Computed Interface Edits in a Nanobody Against a Bacteroidota DUF3553 Domain-Containing Protein

The target was a DUF3553 domain-containing protein from Bacteroidota, and the binder was a nanobody of 126 residues. Both chains are numbered sequentially from their first residue.

Target sequence: MVEHTPSSDFVASDTSGLKEGDKVEHQKFGFGVVIKMEGAAHNPIATVKFDQNGEKKIMLNYAKLRIL

Starting binder sequence: QVQLVESGGGLVQAGGSLRLSCAASGRTSSIYQMGWFRQAQGKEREFVATITWIGGIPYYTNSVKGRFTISRDDATNTVYLQMNSLKPEDTAIYYCAADLSVDYVISTRAKDYDYWGQGTQVTVSS

Modelled complex:
């Protein structure tokens, strides 16, 4: 894993509108692009392709993402 | 300092069912998710299913969706894999694995898991 230094003003976004193609920042995994949305509506999962850390399946109800 | 013990493997005819169990002991309060991998002879270990402790969210590889069900019992720190409609292609050693990393990621790669059981053989005859 390549460690990411978060943006100095990182604030997690409301992800209720997150969709394929959105660009995001994760505090640990860095910058990436959403490539898939799946999971139940009440437990959405986003697959994000991070520039430095590969694909991760993110549990959106629990994880913090900043939408760029 | 987590030990995982699988049970429930065996020989079954195609179309049959088996239920695998994985009991965790030791420092189990640190477990974030537990899952199942399998390794057929001559092949690499492949992801089967996982379930998270927070939210109880299951996730499956495509080839087992609708046939396999992963569940957990928090009181006993045990995870189960109910395998229905078994096919000869499901023949493998099944390994239980535990991931202690709290990053709210569904972990589907073997390298994401910190502790492993000894494996239990499942053989599906035609």
């Amino acid at each position: 894993m390549v460690e990411h230094t978060p943006s100095s003003d990182f604030v997690a976004s409301d992800t209720s509108g997150l969709k394929e193609g959105d660009k995001v920042e994760h505090q640990k995994f860095g910058f990436g692009v959403v490539i898939k949305m799946e999971g139940a509506a009440h437990n959405p999962i986003a697959t994000v392709k991070f520039d430095q850390n590969g694909e991760k399946k993110i549990m959106l109800n629990y994880a913090k993402l900043r939408i760029l | 300092q987590v030990q995982l013990v699988e049970s429930g493997g065996g020989l079954v005819q195609a179309g049959g069912s088996l239920r695998l169990s994985c009991a965790a002991s030791g420092r189990t309060s640190s477990i974030y998710q537990m899952g199942w991998f399998r390794q057929a002879q001559g092949k690499e270990r492949e992801f089967v299913a996982t379930i998270t402790w927070i939210g109880g969210i299951p996730y499956y590889t495509n080839s087992v969706k609708g046939r396999f069900t992963i569940s957990r019992d928090d009181a006993t720190n045990t995870v189960y894999l109910q395998m229905n409609s078994l096919k000869p292609e499901d023949t493998a050693i099944y390994y239980c694995a535990a991931d202690l990393s709290v990053d709210y990621v569904i972990s589907t790669r073997a390298k994401d898991y910190d502790y492993w059981g000894q494996g239990t053989q499942v053989t599906v005859s035609s």

Every structure described here is a computed model, and every verdict on binding is a prediction drawn from how well the modeled interface scored; nothing was measured.

1. The first mutant combined Tyr32→Phe in CDR1 + Tyr59→Leu in CDR2 + Tyr104→Gly in CDR3. It was strongly disfavored by the calculation, and the model settled on no reliable binding pose. In the starting design, binder Tyr59 hydrogen-bonded to target Glu38 and Lys57 and also packed against Ile45. Binder Tyr104 lay against target Tyr62 and Ala63 and paired backbone to backbone with Met59, while Tyr32 only grazed Met59. Losing two large aromatic side chains from the contact surface probably hurt, though the edits cannot be separated.

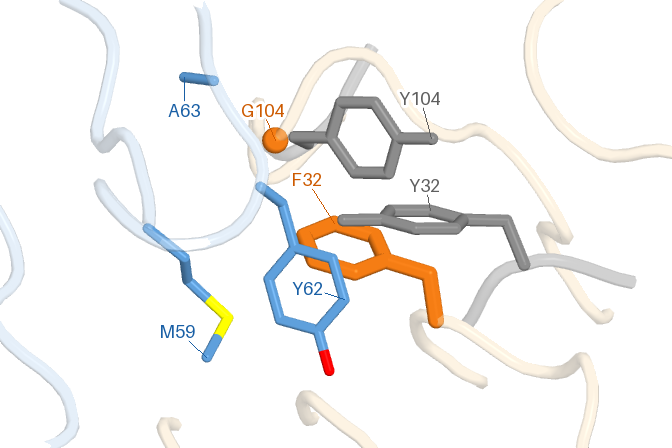
Close-up of Tyr104→Gly and Tyr32→Phe, with the old side chains in gray, the new ones in orange and target residues Met59, Tyr62 and Ala63 in blue. The close-ups each come from a single predicted structure, whose polar contacts are dashed; the text goes by what most predictions agree on, which may be fewer bonds.

2. The next mutant carried Ile57→Val in CDR2 + Tyr104→Gly and Val105→Leu in CDR3. By the model, it was far less likely to bind than the running best, still the starting design, and again no dependable pose emerged. Binder Ile57 had packed on target Asn43 and Met59, and Val105 on Phe29 and Lys56. Those two edits kept nonpolar side chains, whereas glycine removed the whole Tyr104 side chain from beside target Tyr62 and Ala63. That loss may have mattered most, but the trial did not isolate it.

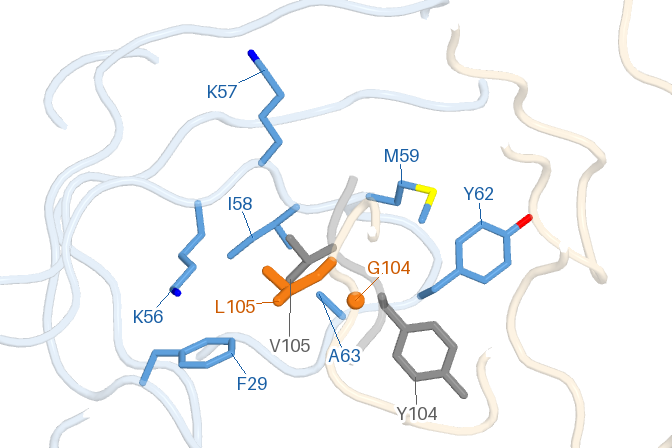
Close-up of Tyr104→Gly and Val105→Leu, with target residues Phe29, Lys56, Lys57, Ile58, Met59, Tyr62 and Ala63.

3. Tyr32→Phe in CDR1 + Gly55→Tyr in CDR2 + Thr108→Gln in CDR3 made up the third mutant, which underperformed the running best in silico. New contacts did appear: Phe32 packed on target Met59, Tyr55 reached Asn43, Met59 and Tyr62, and the binder's unedited Asp112 formed a salt bridge with Lys56. Against these, Gln108 all but lost its hold on target Lys57, Ile57 shifted from Met59 to Ile45, and Tyr59 gave up its hydrogen bond to Glu38. The lost polar contact may have outweighed the added surface.

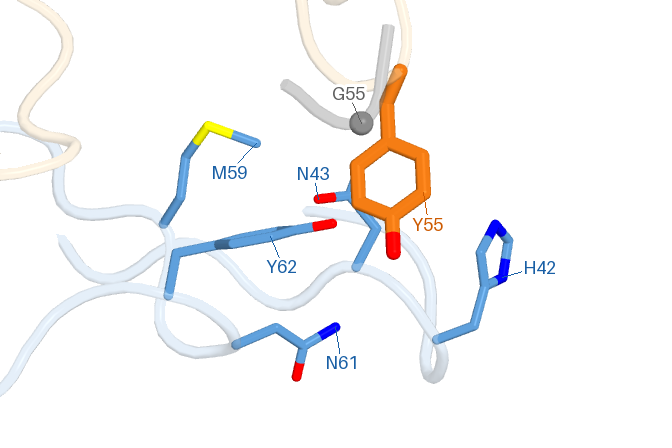
Close-up of Gly55→Tyr, with target residues His42, Asn43, Met59, Asn61 and Tyr62.

4. In the fourth mutant, Tyr32→Val in CDR1 was joined by Ile57→Val + Tyr59→Ser in CDR2. It was a much poorer predicted binder, with no trustworthy pose from which to read new contacts. Before the edits, binder Tyr59 offered both an aromatic surface for target Ile45 and hydrogen bonds to Glu38 and Lys57. Serine is polar but far smaller, so it probably could not cover the same area. The contributions of the other two edits remained unresolved.

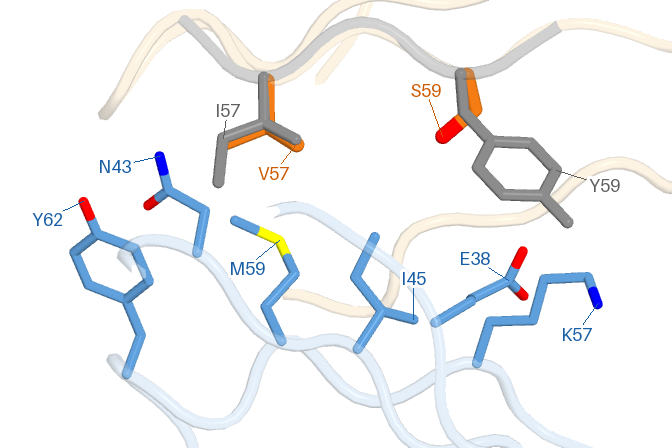
Close-up of Ile57→Val and Tyr59→Ser, with the variant laid onto the earlier design's pose and target residues Glu38, Asn43, Ile45, Lys57, Met59 and Tyr62.

5. Gly55→Trp in CDR2 + Tyr104→Phe + Thr108→Val in CDR3 gave a mutant that was inferior by the score. Phe104 kept every contact listed for Tyr104, including the backbone pairing with target Met59, and Val108 still packed on Lys57. Trp55 gained Met59 and Tyr62, where Gly55 had only brushed Tyr62. Elsewhere, however, binder Ile54 lost target Tyr62 and Ile106 lost its packing on Lys57. The bulky tryptophan may have displaced its neighbors, although the combination leaves this uncertain.

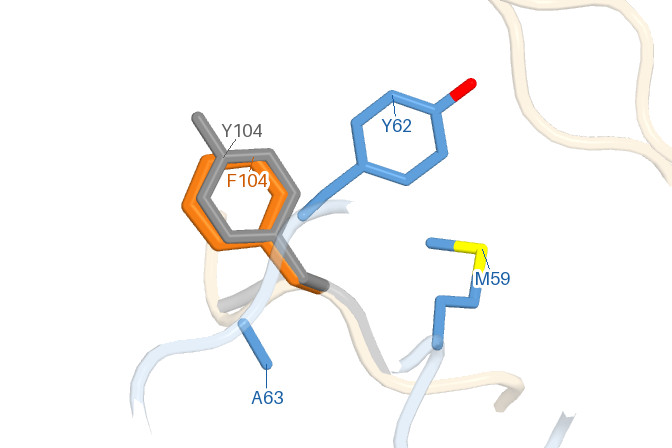
Close-up of Tyr104→Phe, with target residues Met59, Tyr62 and Ala63.

6. The sixth mutant paired Tyr32→Phe in CDR1 with two CDR3 edits, Tyr104→His + Ile106→Thr. The calculation disfavored it strongly, and the modeled complex was not reliable. In the running best, binder Ile106 packed on target Lys57 and Met59 and also paired with Lys57 through the backbone. Threonine is more polar and histidine is smaller than tyrosine, so together they probably weakened the nonpolar contact with Met59, Tyr62 and Ala63. Neither edit was tested alone here.

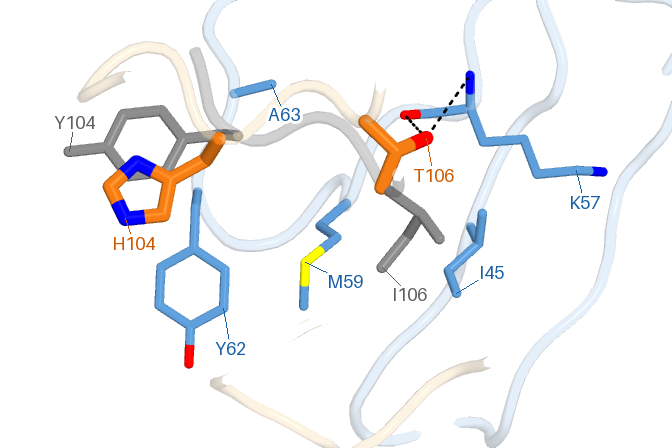
Close-up of Tyr104→His and Ile106→Thr, with target residues Ile45, Lys57, Met59, Tyr62 and Ala63.

7. Tyr32→Ser in CDR1 + Tyr59→Leu in CDR2 + Tyr104→Ile in CDR3 produced a mutant far inferior by the score, once more without a believable pose. Leucine and isoleucine are nonpolar, but neither is aromatic, and leucine cannot form the side-chain hydrogen bonds that binder Tyr59 made to target Glu38 and Lys57. Greasiness alone was probably a poor substitute for tyrosine in this combination.

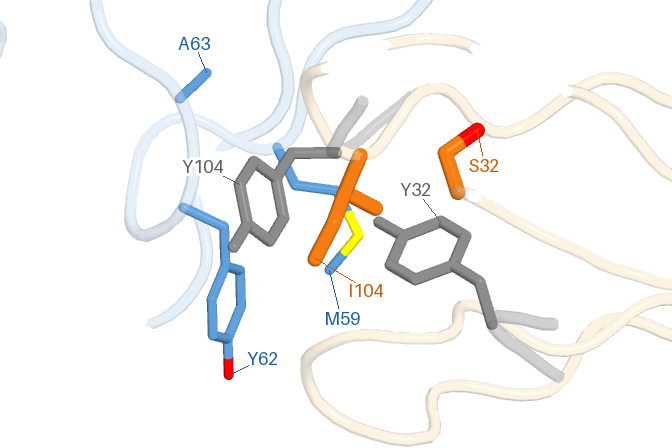
Close-up of Tyr104→Ile and Tyr32→Ser, with target residues Met59, Tyr62 and Ala63.

8. A single edit, Gly56→Ser in CDR2, defined the eighth mutant. It outperformed the running best in silico and replaced it, so Ser56 was carried forward. Neither glycine nor serine at this position made a steady contact with the target, so the contacts do not explain the gain. Serine usually makes a loop less flexible than glycine does, which may have helped indirectly.

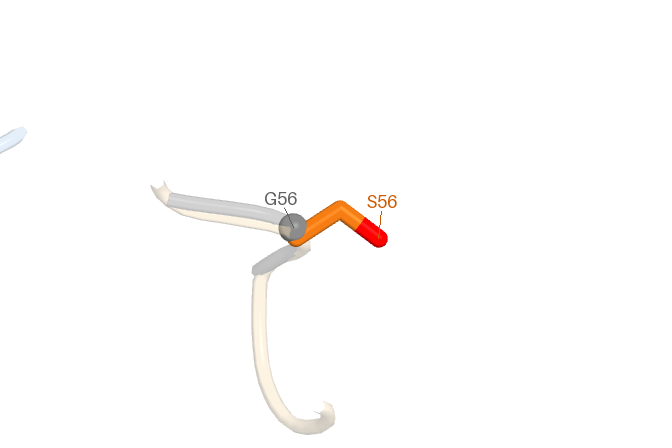
Close-up of Gly56→Ser, where no target residue is close enough to be drawn.

9. Three CDR3 edits came together in the ninth mutant: Val102→Leu + Val105→Leu + Arg109→Lys. The mutant was a better predicted binder, and all three edits joined the running best. Leu105 packed on target Phe29, Lys56 and Ile58, whereas Val105 had by then held only Phe29. Arg109 had placed its positive charge near that of target Lys56; Lys109 instead lightly touched Glu55. Residue 102 had no steady contact before or after, and binder Asp103 lost Phe29. The larger nonpolar Leu105 plausibly contributed, but the gain belongs to the set.

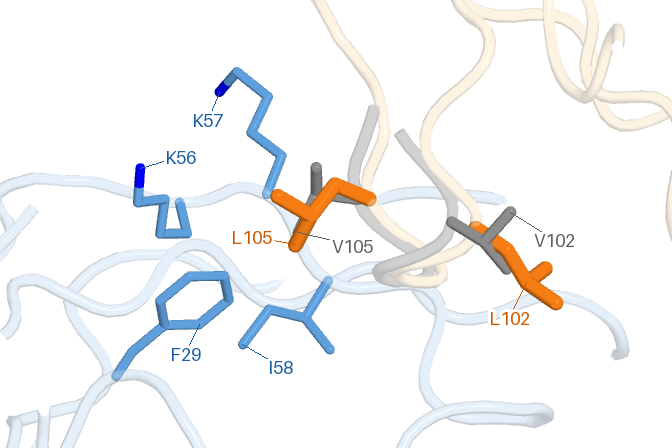
Close-up of Val105→Leu and Val102→Leu, with target residues Phe29, Lys56, Lys57 and Ile58.

10. Ile57→Val in CDR2 + Ser101→Gly + Asp103→Pro in CDR3 formed the tenth mutant, which was favored by the calculation and became the running best with all three edits retained. Val57 kept target Met59 but lost Asn43, and Pro103 merely skimmed Met59. The larger changes came from unedited binder residues: Leu102 now packed on target Phe29, and Tyr104 gained both packing and a hydrogen bond with His26. Leu105 gave up Ile58. Glycine and proline can alter a loop's shape, which may have let these neighbors reach the target.

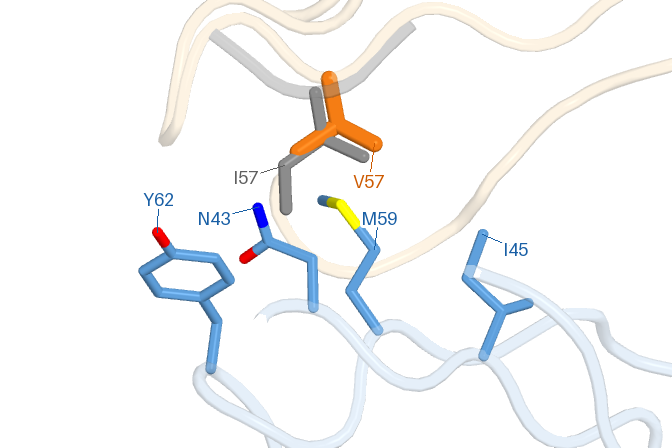
Close-up of Ile57→Val, with target residues Asn43, Ile45, Met59 and Tyr62.

11. The eleventh mutant had one edit, Trp53→Gly in CDR2. By the model, it was far less likely to bind. Neither residue made a steady contact with the target, so the listed contacts offer no direct reason. Replacing a large aromatic side chain with none may have disturbed the binder's own loop, but that remains an inference.

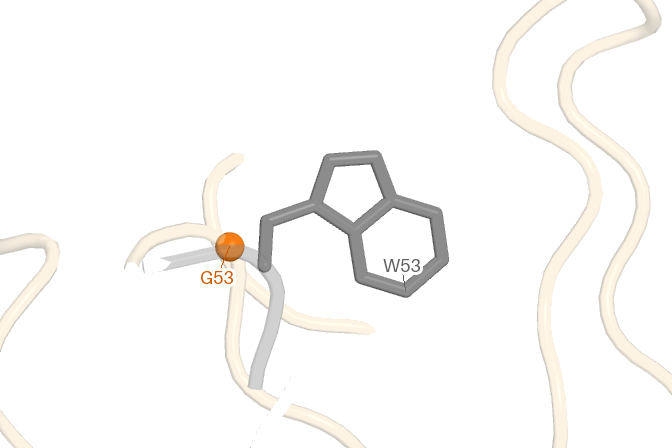
Close-up of Trp53→Gly, where no target residue is close enough to be drawn.

12. Gly55→Leu in CDR2 was the only edit in the twelfth mutant, and it was strongly disfavored by the calculation. This happened even though Leu55 packed on target Tyr62, which Gly55 had scarcely touched. The extra contact did not pay for itself. A likely reason is that the position has little room for a side chain, in keeping with the poorer scores of the earlier mutants carrying Tyr55 or Trp55.

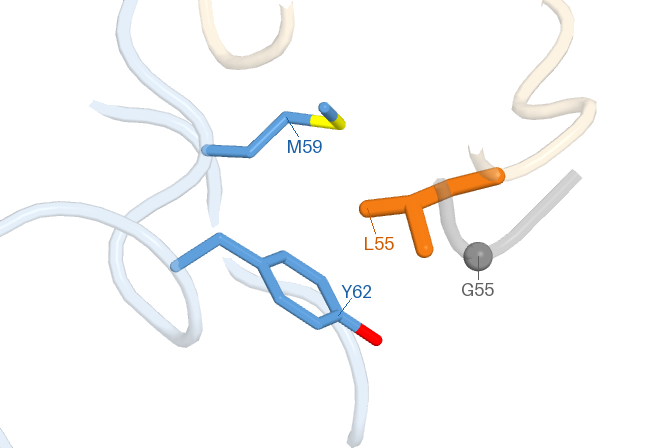
Close-up of Gly55→Leu, with target residues Met59 and Tyr62.

13. Thr52→Arg + Tyr59→Leu in CDR2 were combined with Tyr104→Leu in CDR3. The resulting mutant underperformed by a wide margin in silico, and no pose could be relied on. Binder Thr52 had packed on target Met59, a nonpolar residue poorly matched to arginine's charge. The two leucines also removed aromatic rings that had contacted Glu38, Ile45 and Lys57 from position 59, and His26, Tyr62 and Ala63 from position 104. Any of these losses could have contributed.

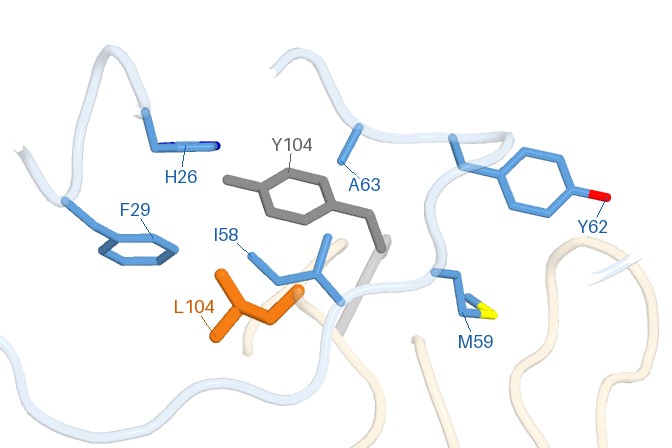
Close-up of Tyr104→Leu, with the variant laid onto the earlier design's pose and target residues His26, Phe29, Ile58, Met59, Tyr62 and Ala63.

14. The fourteenth mutant joined Thr52→Val in CDR2 to Leu102→Tyr + Thr108→Tyr in CDR3, and it was a far poorer predicted binder. The edited positions kept their partners: Val52 stayed on target Met59, Tyr108 on Lys57, and Tyr102 on Lys28 and Phe29 while adding His26. Binder Tyr104, however, lost both its packing on His26 and its hydrogen bond there. The larger Tyr102 may have crowded Tyr104 out, though the other edits could also have played a part.

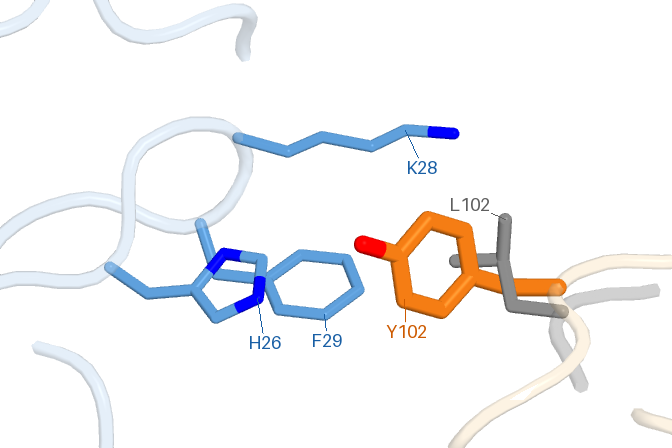
Close-up of Leu102→Tyr, with target residues His26, Lys28 and Phe29.

15. With Thr52→Leu in CDR2 as its sole edit, the fifteenth mutant was greatly inferior by the score. Leu52 still packed on target Met59, as Thr52 had, but binder Tyr104 no longer packed on His26. Leucine lacks threonine's hydroxyl, as do the valine and arginine found in earlier poor mutants, so a small polar group may be needed here. The contacts do not show what that hydroxyl did.

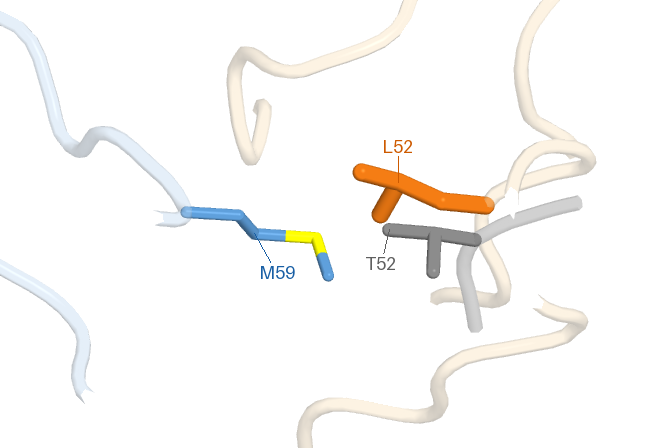
Close-up of Thr52→Leu, with target residue Met59.

16. Tyr32→Lys + Met34→Ile in CDR1 and Ile106→Val in CDR3 were brought together in the sixteenth mutant. It was superior by the score, and all three edits entered the running best. Positions 32 and 34 had no steady target contact before or after. Val106 retained its packing on target Ile45 and Met59 and its backbone pairing with Lys57, giving up only the packing on Lys57. A slightly smaller nonpolar side chain evidently still suited that patch in the model, but the source of the gain was not isolated.

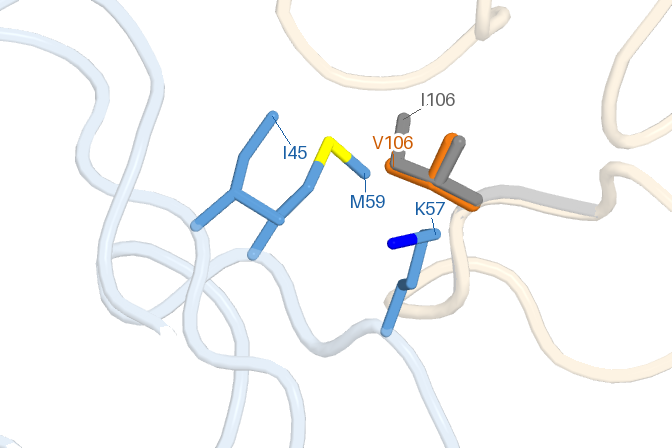
Close-up of Ile106→Val, with target residues Ile45, Lys57 and Met59.

17. Tyr59→Gln in CDR2 stood alone in the seventeenth mutant, which was less likely to bind, by the model. Gln59 kept the hydrogen bond to target Glu38 but lost the one to Lys57, along with the packing on Glu38, Ile45 and Lys57. Glutamine is polar but lacks an aromatic ring, so it probably preserved only part of what tyrosine supplied.

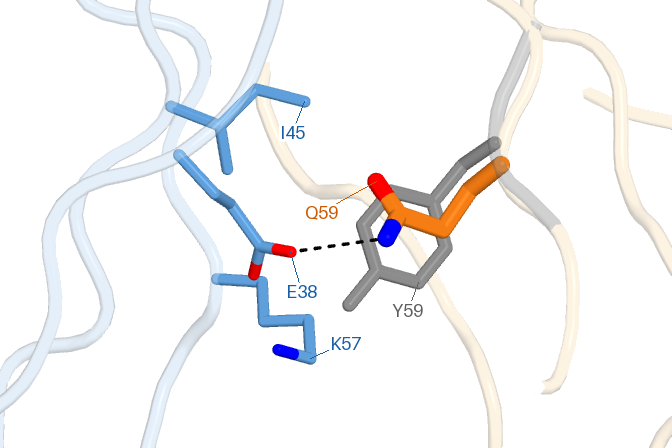
Close-up of Tyr59→Gln, with target residues Glu38, Ile45 and Lys57.

18. The eighteenth mutant tested Tyr104→Phe in CDR3 by itself. The calculation rated it about level with the running best, which therefore kept Tyr104. Phe104 held target His26, Tyr62 and Ala63, preserved the backbone pairing with Met59 and added Phe29, while binder Leu102 lost Lys28. The aromatic ring thus seems to matter more than the hydroxyl, which had no hydrogen bond in the running best at this stage.

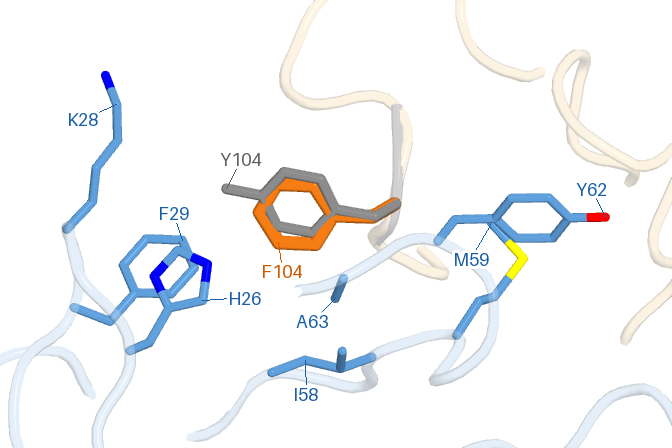
Close-up of Tyr104→Phe, with target residues His26, Lys28, Phe29, Ile58, Met59, Tyr62 and Ala63.

19. Tyr104→Trp + Leu105→Met + Val106→Thr altered three consecutive CDR3 residues. This mutant was heavily disfavored by the calculation, and its pose could not be trusted. The running best had used Leu105 against target Phe29 and Lys56, and Val106 against Ile45 and Met59. Threonine's added polarity probably suited that last nonpolar pair less well, while tryptophan's greater bulk may also have been costly. The trial cannot divide the blame.

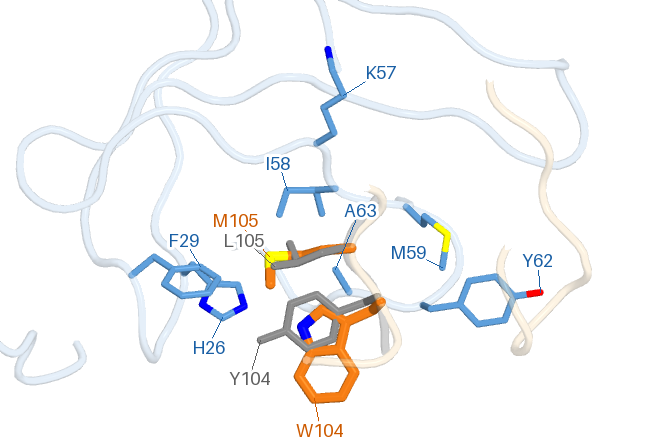
Close-up of Tyr104→Trp and Leu105→Met, with target residues His26, Phe29, Lys57, Ile58, Met59, Tyr62 and Ala63.

The overall best was the mutant from the sixteenth trial, a far better predicted binder than the starting design. It carried Tyr32→Lys + Met34→Ile + Gly56→Ser + Ile57→Val + Ser101→Gly + Val102→Leu + Asp103→Pro + Val105→Leu + Ile106→Val + Arg109→Lys.

Final binder sequence: QVQLVESGGGLVQAGGSLRLSCAASGRTSSIKQIGWFRQAQGKEREFVATITWIGSVPYYTNSVKGRFTISRDDATNTVYLQMNSLKPEDTAIYYCAADLGLPYLVSTKAKDYDYWGQGTQVTVSS

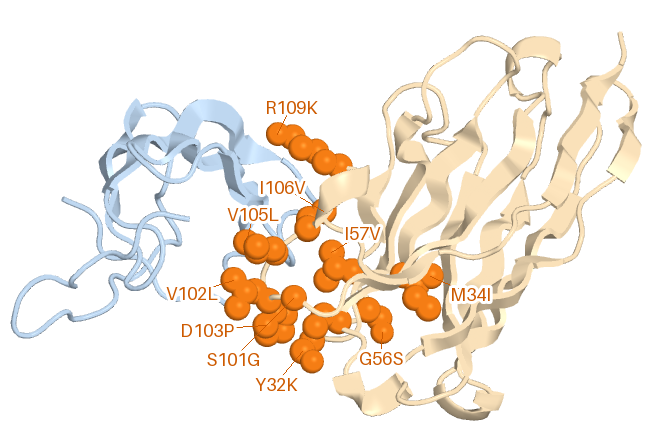
The whole final complex, with the target in pale blue, the binder in pale orange and the side chains that differ from the start as orange spheres.

What this target wants from a binder, as far as these predictions go, is a mostly nonpolar surface with a few well-placed polar groups. At binder position 59, they favor tyrosine, which combines an aromatic face for target Ile45 with hydrogen bonds to Glu38 and Lys57; glutamine alone was worse, and leucine or serine appeared only in failing combinations. At position 104, they favor tyrosine or phenylalanine beside His26, Tyr62 and Ala63. Glycine, histidine, isoleucine, leucine and tryptophan all fared badly there, though always alongside other edits.

Medium-sized nonpolar side chains suit the rest of the CDR3 contact: leucine at 102 and 105 near Phe29, and valine at 106 against Ile45 and Met59. Threonine at 106 is best avoided, with the caution that it was never tested alone. Valine at 57 is compatible with a strong prediction, but its own effect is unknown.

In CDR2, the predictions favor keeping Thr52, Trp53 and Gly55. Leucine at 52, glycine at 53 and leucine at 55 were each strongly disfavored as single edits, even where contact with the target was kept or increased. Thr108, which packs on Lys57, is also the safer choice, since its replacements occurred only in poorer combinations. More contact, then, was not reliably better: the favored side chains fitted their place without costing their neighbors a hold on the target.